Reading the interface between a minibinder and a Bacteroidota glutaredoxin

A tyrosine on one of the target's helices is the landmark of this site, with small alanine and serine side chains nearby, arginines alongside and a long, mostly polar loop adjoining them. The target is a glutaredoxin from Bacteroidota, possibly a single domain of the full protein, and the binder is a helical miniprotein of 77 residues. All the complexes here are computer models, and the binding outcomes are predictions drawn from them, not measurements.

Target sequence: MQFHPNELLLIYHDPSSSTGKQTRAYARSVSNHVNEVDLHNVRFTTTLWKEILNMLDCKPKDLLDKSNPEYQAKVRGNTFTMTGWLEVLMNNPHLLKAPIAVFNNRAVVCQKPTDILKLEVNSRSSSKVPPHLRPRVIE

Starting binder: SEVEELLRYVKGLSDKDIKEILKILKKYDPDYKEHLREFFEFYGDDPRKALLRYLIFLKDMSPSPEVERAYEFVKSQ

Backbone model:
């Protein structure tokens, strides 16, 4: 098991991109202990991918960049079992559409770099911040 | 301004401190207003935390002695 308490696991395959760099910066704002995983250097097991998918509560194909020509060539149109999908994820990390962050048994697909902030527990709104500067109030 | 108003909620910052901090933010972050609002939205119950977390973000994106000094100053308050 690679998930540690209070360690943010940041999973991506393009860490040098503008989006990757911003996602990392937001991750560091959430935790002092960011474990960056470049999927070009680390192969996740099918067991680990299954745990991540369960935390995300999404289908395996929802993690993949469907516009990628290799997805179109190797994946589109094929029928896979769940085990087959986990093997697709394990063997084709370059097809991941966005970074994934895991923190304290929660996970998010970082479609935007700011999505990583959803991993932080937001306290109830406080009277310390003026109403017009807080999230919209819906009663 | 809205961002000056946000920073007034951080205890220990004088108006002079706020202006110095904003000067640094403008210099190193073209989108500082949006980023500040994002952090204060997520950490709205703790304005000091919101500002410190933003500064950690900025330290990573745009490392410089000025950003580091701003972070250490706010942290020490």
């Amino acid at each position: 098991m690679q998930f540690h308490p209070n360690e943010l696991l940041l999973i991506y395959h393009d860490p040098s991109s503008s989006t990757g760099k911003q996602t990392r910066a937001y991750a560091r704002s959430v935790s002092n202990h960011v474990n960056e995983v470049d999927l070009h250097n680390v192969r996740f097991t099918t067991t680990l991918w299954k745990e991540i998918l369960n935390m995300l509560d999404c289908k395996p194909k929802d993690l993949l960049d469907k516009s990628n020509p290799e997805y179109q060539a190797k994946v589109r149109g094929n029928t896979f079992t769940m085990t087959g999908w986990l093997e697709v994820l394990m063997n084709n990390p370059h097809l991941l559409k966005a970074p994934i962050a895991v923190f304290n048994n929660r996970a998010v697909v970082c479609q935007k770099p700011t999505d990583i902030l959803k991993l932080e527990v937001n306290s109830r709104s406080s009277s310390k911040v003026p109403p017009h500067l807080r999230p919209r109030v819906i009663e | 301004s809205e961002v000056e108003e946000l920073l007034r909620y951080v205890k220990g910052l004088s108006d002079k401190d706020i202006k110095e901090i904003l000067k640094i933010l403008k210099k190193y972050d073209p989108d500082y207003k949006e980023h500040l609002r994002e952090f204060f939205e997520f950490y709205g119950d703790d304005p000091r935390k919101a500002l410190l977390r933003y500064l950690i973000f900025l330290k990573d994106m745009s490392p410089s002695p000025e950003v580091e000094r701003a972070y250490e100053f706010v942290k020490s308050q």

Mutations are always in the binder. Each candidate is built on the current lead, the best design up to that point, and compared with it.

Candidate 1. Y9→K/D60→E changes two separate parts of the starting design. Y9, in helix 1, rests against target P130, while D60, in helix 4, lies against target A25 and R28 and forms salt bridges with R24 and R28. Predicted binding is much weaker. K9 finds no lasting partner, E60 keeps the R28 bridge but loses R24, and the binder shifts, loosening contacts at its own L6, Y43 and R53. Either the lost ring against proline or the longer acid could be responsible.

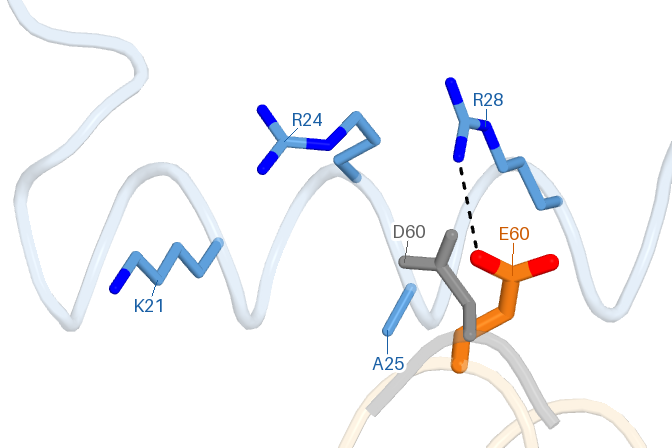
D60→E beside target K21, R24, A25 and R28, with the old side chain in gray, the new one in orange and target residues in blue. The close-ups each come from a single predicted structure, whose polar contacts are dashed; the discussion ignores those that don't recur across predictions.

Candidate 2. R53→K alters a helix 4 residue that leans on target S29, hydrogen bonds to its backbone and pairs with target E120. The mutation is expected to enhance affinity, and it becomes part of the current lead. K53 keeps both interactions with S29, though the E120 salt bridge is absent from this model. The contacts don't explain the gain; perhaps a slimmer cation fits more easily here.

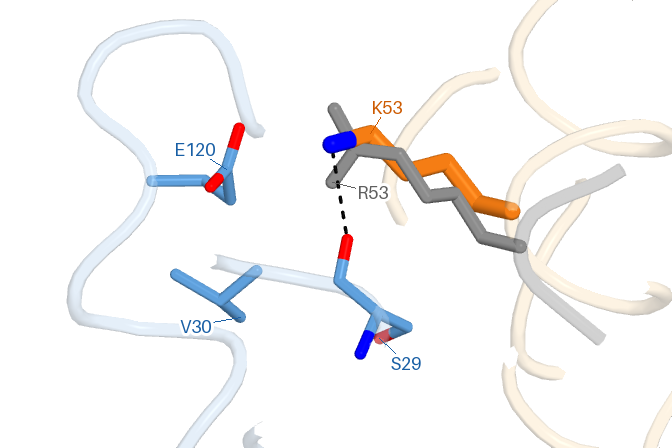
R53→K with target S29, V30 and E120.

Candidate 3. E2→M/E5→H replaces two helix 1 glutamates that both lie against target L133. The pair is predicted to be neutral and is not kept. M2 still meets L133, whereas H5 has no consistent contact, which suggests that this end of the helix contributes little.

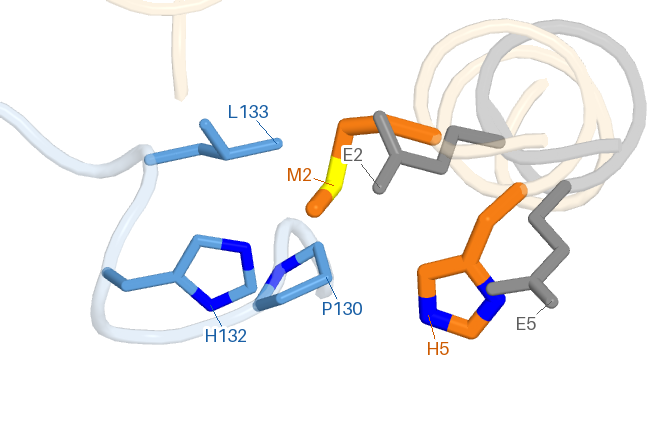
E2→M/E5→H near target P130, H132 and L133.

Candidate 4. F39→R swaps out the helix 3 phenylalanine that sits against target Y26 and S29. This is predicted to destabilize the complex severely. The model no longer places the binder with any confidence, so there are no new contacts to read. Most likely a flexible, charged chain cannot replace a nonpolar ring against the tyrosine, particularly with target arginines in the neighborhood.

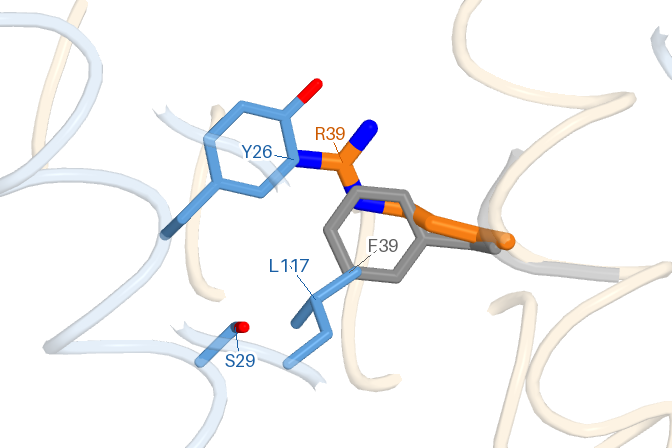
F39→R, laid onto the earlier design's pose, with target Y26, S29 and L117.

Candidate 5. K33→R/F42→H involves two helix 3 positions: K33 has no regular partner on the target, and F42 rests on target L117. The candidate comes out ahead in the prediction, and both mutations are carried forward. R33 stays out of contact. H42 still covers L117 and adds hydrogen bonds to its backbone and to target N122, while the backbone of binder G44 gains one to target S127. A ring with polar nitrogens plausibly suits this border between a leucine and a polar loop, although neither mutation is tested alone.

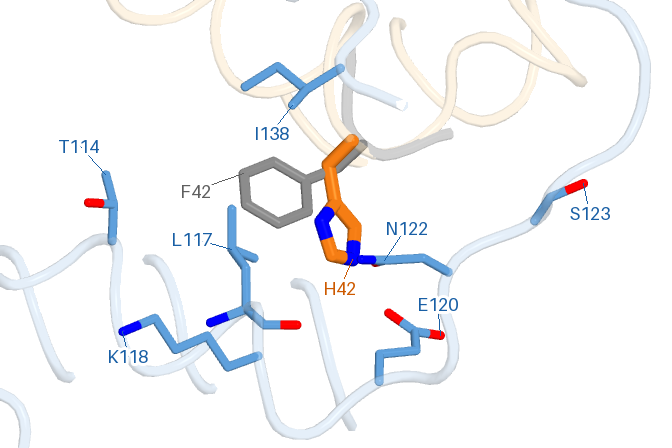
F42→H among target T114, L117, K118, E120, N122, S123 and I138.

Candidate 6. D31→E lengthens an acid in a binder loop that makes no sustained contact with the target. Predicted binding is about the same, so the current lead stands. E31 also stays clear of the interface. The hydrogen bond from binder G44 to target S127 disappears, apparently at little cost.

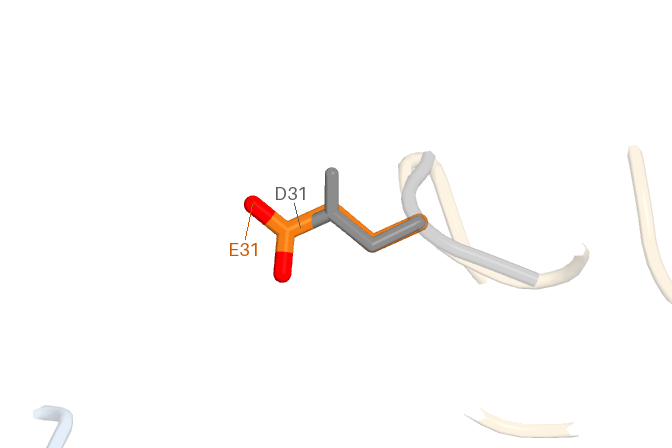
D31→E, with no target residue close enough to be drawn.

Candidate 7. D45→E sits in the loop between helices 3 and 4, where the aspartate only grazes target S123, S126 and S127. The prediction puts it level with the current lead, and D45 stays. E45 brushes target N122, S126 and K128, and the G44 bond to target S127 again drops out. The extra reach seems only to exchange one set of faint contacts for another.

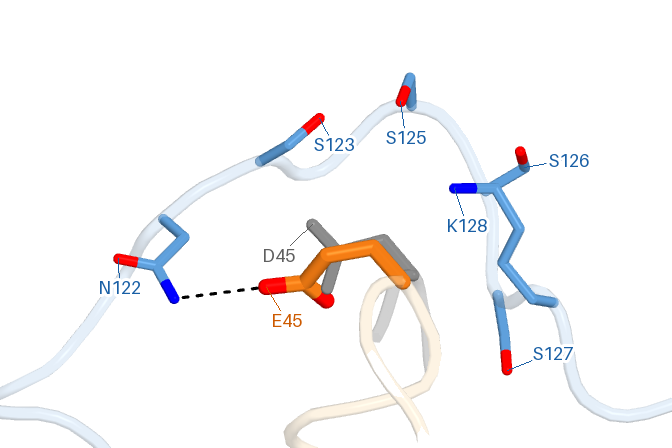
D45→E beside target N122, S123, S125, S126, S127 and K128.

Candidate 8. E2→I puts a branched hydrophobe where the glutamate meets target L133. No real change in affinity is expected, and the mutation is left behind. I2 only skims the leucine, probably too lightly to bury much nonpolar surface.

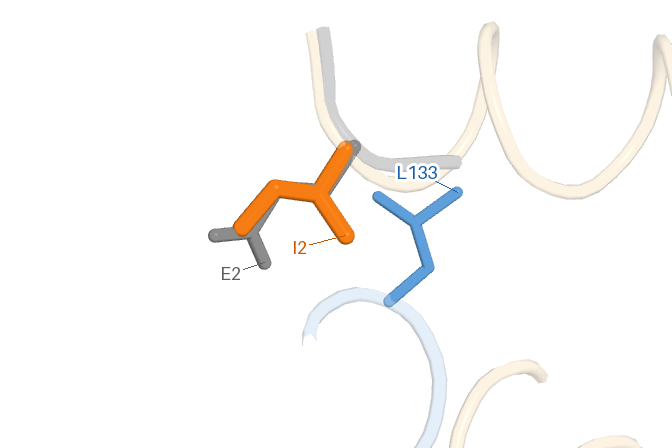
E2→I next to target L133.

Candidate 9. L6→Y enlarges the helix 1 residue that lies against target V129 and L133. This is predicted to be neutral, so the current lead keeps its leucine. Y6 touches the same residues, suggesting that the patch has room for a ring but offers it nothing extra.

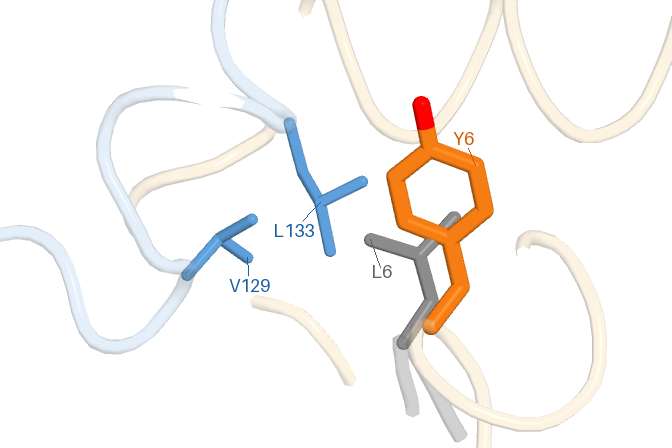
L6→Y with target V129 and L133.

Candidate 10. I56→E changes a helix 4 residue nestled against target R28 and S29. It is expected to reduce affinity sharply, and the model yields no reliable binding arrangement. An acid beside an arginine looks attractive on paper, but the isoleucine probably fits against the nonpolar stem of R28. Glutamate would give up that fit and put a charge where water has limited access.

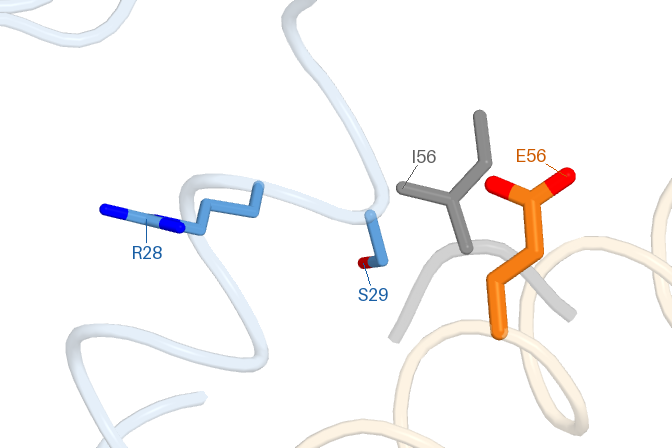
I56→E with target R28 and S29.

Candidate 11. E2→K reverses the charge of the helix 1 residue touching target L133. The candidate comes out neither ahead nor behind in the prediction and is not adopted. K2 makes only glancing contact with target H132 and L133, and a hydrogen bond from binder D60 to the backbone of target A25 is lost. Charge appears to matter little at position 2.

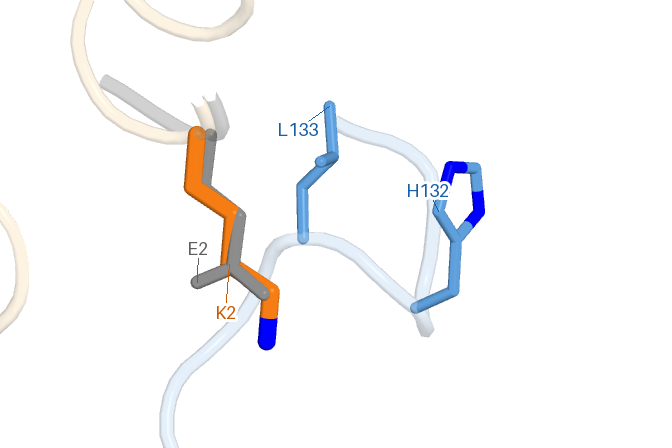
E2→K near target H132 and L133.

Candidate 12. E38→Q/F57→V combines a helix 3 position that just reaches target T114 with a helix 4 ring lying on target A25 and Y26. Predicted binding is far weaker. Q38 brushes target Y26, T114 and P135, and V57 still meets A25 and Y26. Binder F39 trades target S29 for L117, and D60 loses both its R24 salt bridge and its bond to the A25 backbone. My inference is that valine underfills the space and unsettles its neighbors, though Q38 cannot be ruled out.

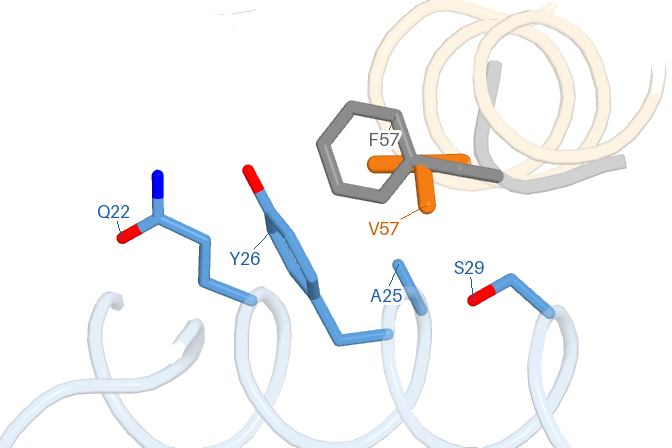
F57→V against target Q22, A25, Y26 and S29.

Candidate 13. E5→K/H42→Y replaces a glutamate resting on target L133 and the histidine that covers target L117 and hydrogen bonds to its backbone and to N122. The combination is predicted to be deleterious. K5 drifts out of contact, and Y42 keeps the packing without the hydrogen bonds. The binder also moves, separating Y9 from target P130 and G44 from target S127 and K128. Since E5 is replaced without predicted harm in candidate 3, losing the histidine is the likelier cause.

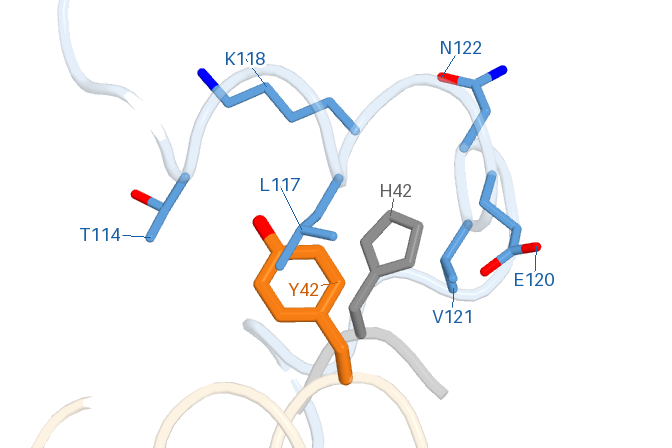
H42→Y among target T114, L117, K118, E120, V121 and N122.

Candidate 14. F39→H tries a different ring in place of the phenylalanine against target Y26 and S29. It falls far behind in the prediction, with no dependable placement of the binder. Taken with the arginine result, this suggests that the position needs a large nonpolar surface, which the smaller, polar imidazole cannot supply.

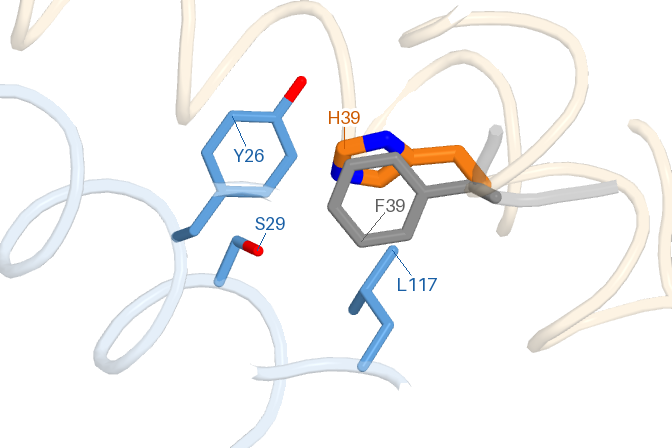
F39→H with target Y26, S29 and L117.

Candidate 15. I56→W/D60→Q changes neighbors on helix 4. I56 lies against target R28 and S29, while D60 bridges to target R24 and R28, touches A25 and hydrogen bonds to its backbone. A large drop in affinity is predicted, and the model cannot settle on a bound arrangement. Tryptophan may be too bulky for the isoleucine's space, and glutamine lacks the charge to pair with arginines. Either could be enough.

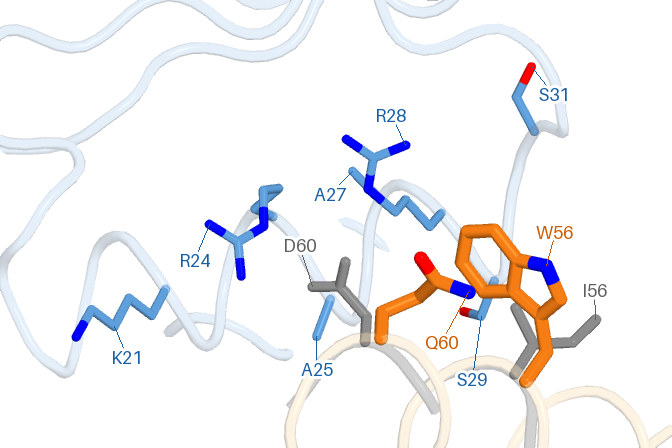
I56→W/D60→Q, laid onto the earlier design's pose, with target K21, R24, A25, A27, R28, S29 and S31.

Candidate 16. E38→V alters the helix 3 glutamate that makes only fleeting contact with target T114. It is predicted to stabilize the complex and joins the current lead. V38 now sits firmly against T114. A short, branched hydrophobe probably matches the threonine's methyl group better than a long polar chain does, consistent with the faint contacts of both glutamate and glutamine here.

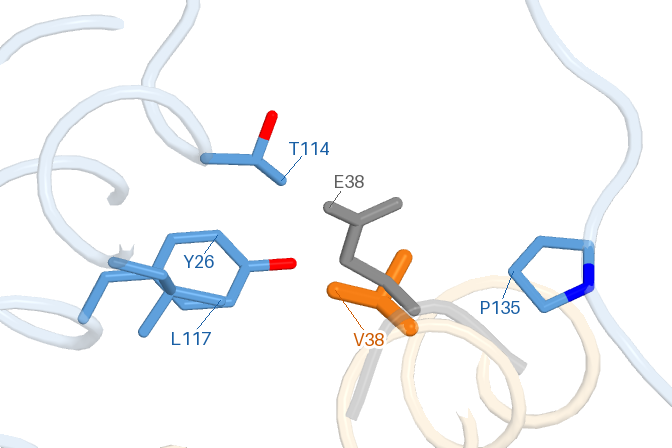
E38→V with target Y26, T114, L117 and P135.

Candidate 17. L6→Y/K53→H changes the leucine on target V129 and L133 along with the lysine that leans on target S29, bonds to its backbone and, in the current lead, forms a salt bridge with target E120. Predicted binding is weaker. H53 keeps only the backbone bond, and Y6 loses contact. The binder slips, pulling Y9 off target P130 and breaking the bonds from H42 to the backbones of target L117 and E120. Because L6→Y alone is predicted neutral in an earlier lead, suspicion falls on H53, which is shorter than lysine and mostly uncharged.

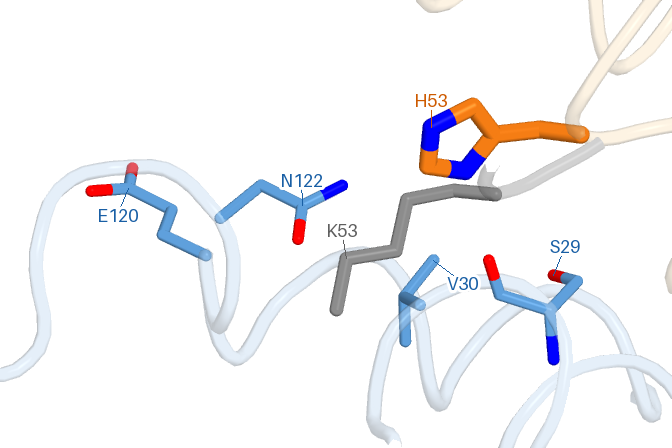
K53→H with target S29, V30, E120 and N122.

Candidate 18. E2→D/D45→Y mutates residues that in the current lead touch target L133 and S126, respectively. Affinity is expected to stay about where it is, and neither mutation is kept. D2 just reaches target R136, while Y45 lies against target N122 and hydrogen bonds to it. Binder G44 and P47 both lose their hold on target K128, so gains and losses along the loop may cancel.

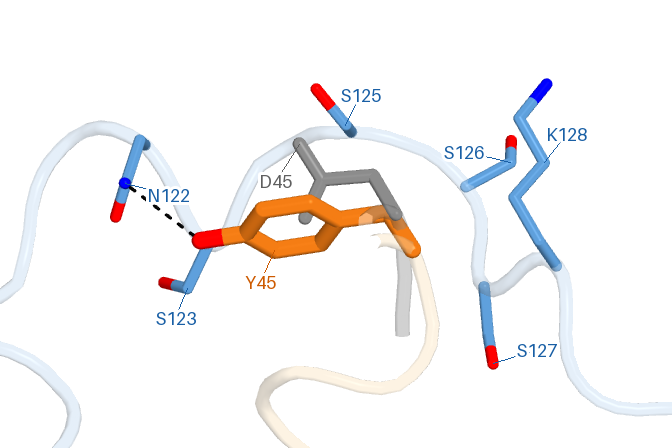
D45→Y beside target N122, S123, S125, S126, S127 and K128.

The best design overall is candidate 16, which carries K33→R/E38→V/F42→H/R53→K. It comes out far ahead of the starting design in the prediction, with a confidently modeled interface.

Final binder: SEVEELLRYVKGLSDKDIKEILKILKKYDPDYREHLRVFFEHYGDDPRKALLKYLIFLKDMSPSPEVERAYEFVKSQ

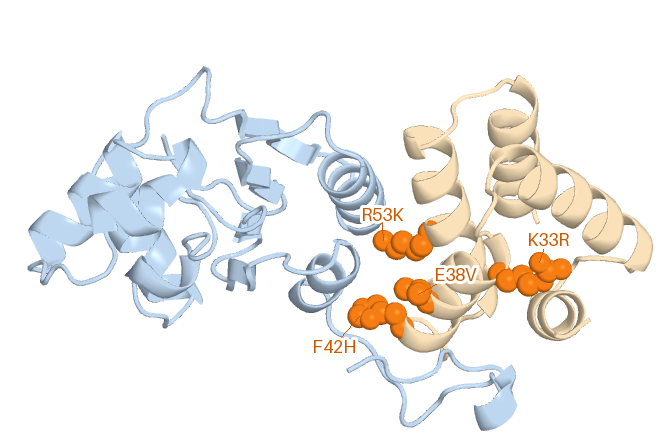
The whole final complex, with the target in pale blue, the binder in pale orange and side chains that differ from the start as orange spheres.

So what does this target want? The predictions favor a nonpolar core from binder helices 3 and 4 laid over the target helix running from A25 to S29: phenylalanine at binder 39 and 57 around target Y26, and isoleucine at 56 against target R28 and S29. The case is clearest for 39 and 56, where single polar or charged replacements are predicted to be very damaging. Beside this core, they favor aspartate at binder 60, facing target R24 and R28, though that position is only changed in paired mutations.

Around the core, the predictions favor valine at binder 38 against target T114, lysine at 53 between target S29 and E120, and probably histidine at 42, where it can both cover target L117 and hydrogen bond to the adjoining loop. The final model also has binder E41 paired with target R124 and R134, and Y43 bonded to target E120, but neither is tested. Binder positions 2, 31 and 45 look tolerant, while Y9 against target P130 is safer left alone. Above all, avoid adding polarity to the core, and be wary of shrinking F57, enlarging I56 or removing the charge at binder 53 or 60.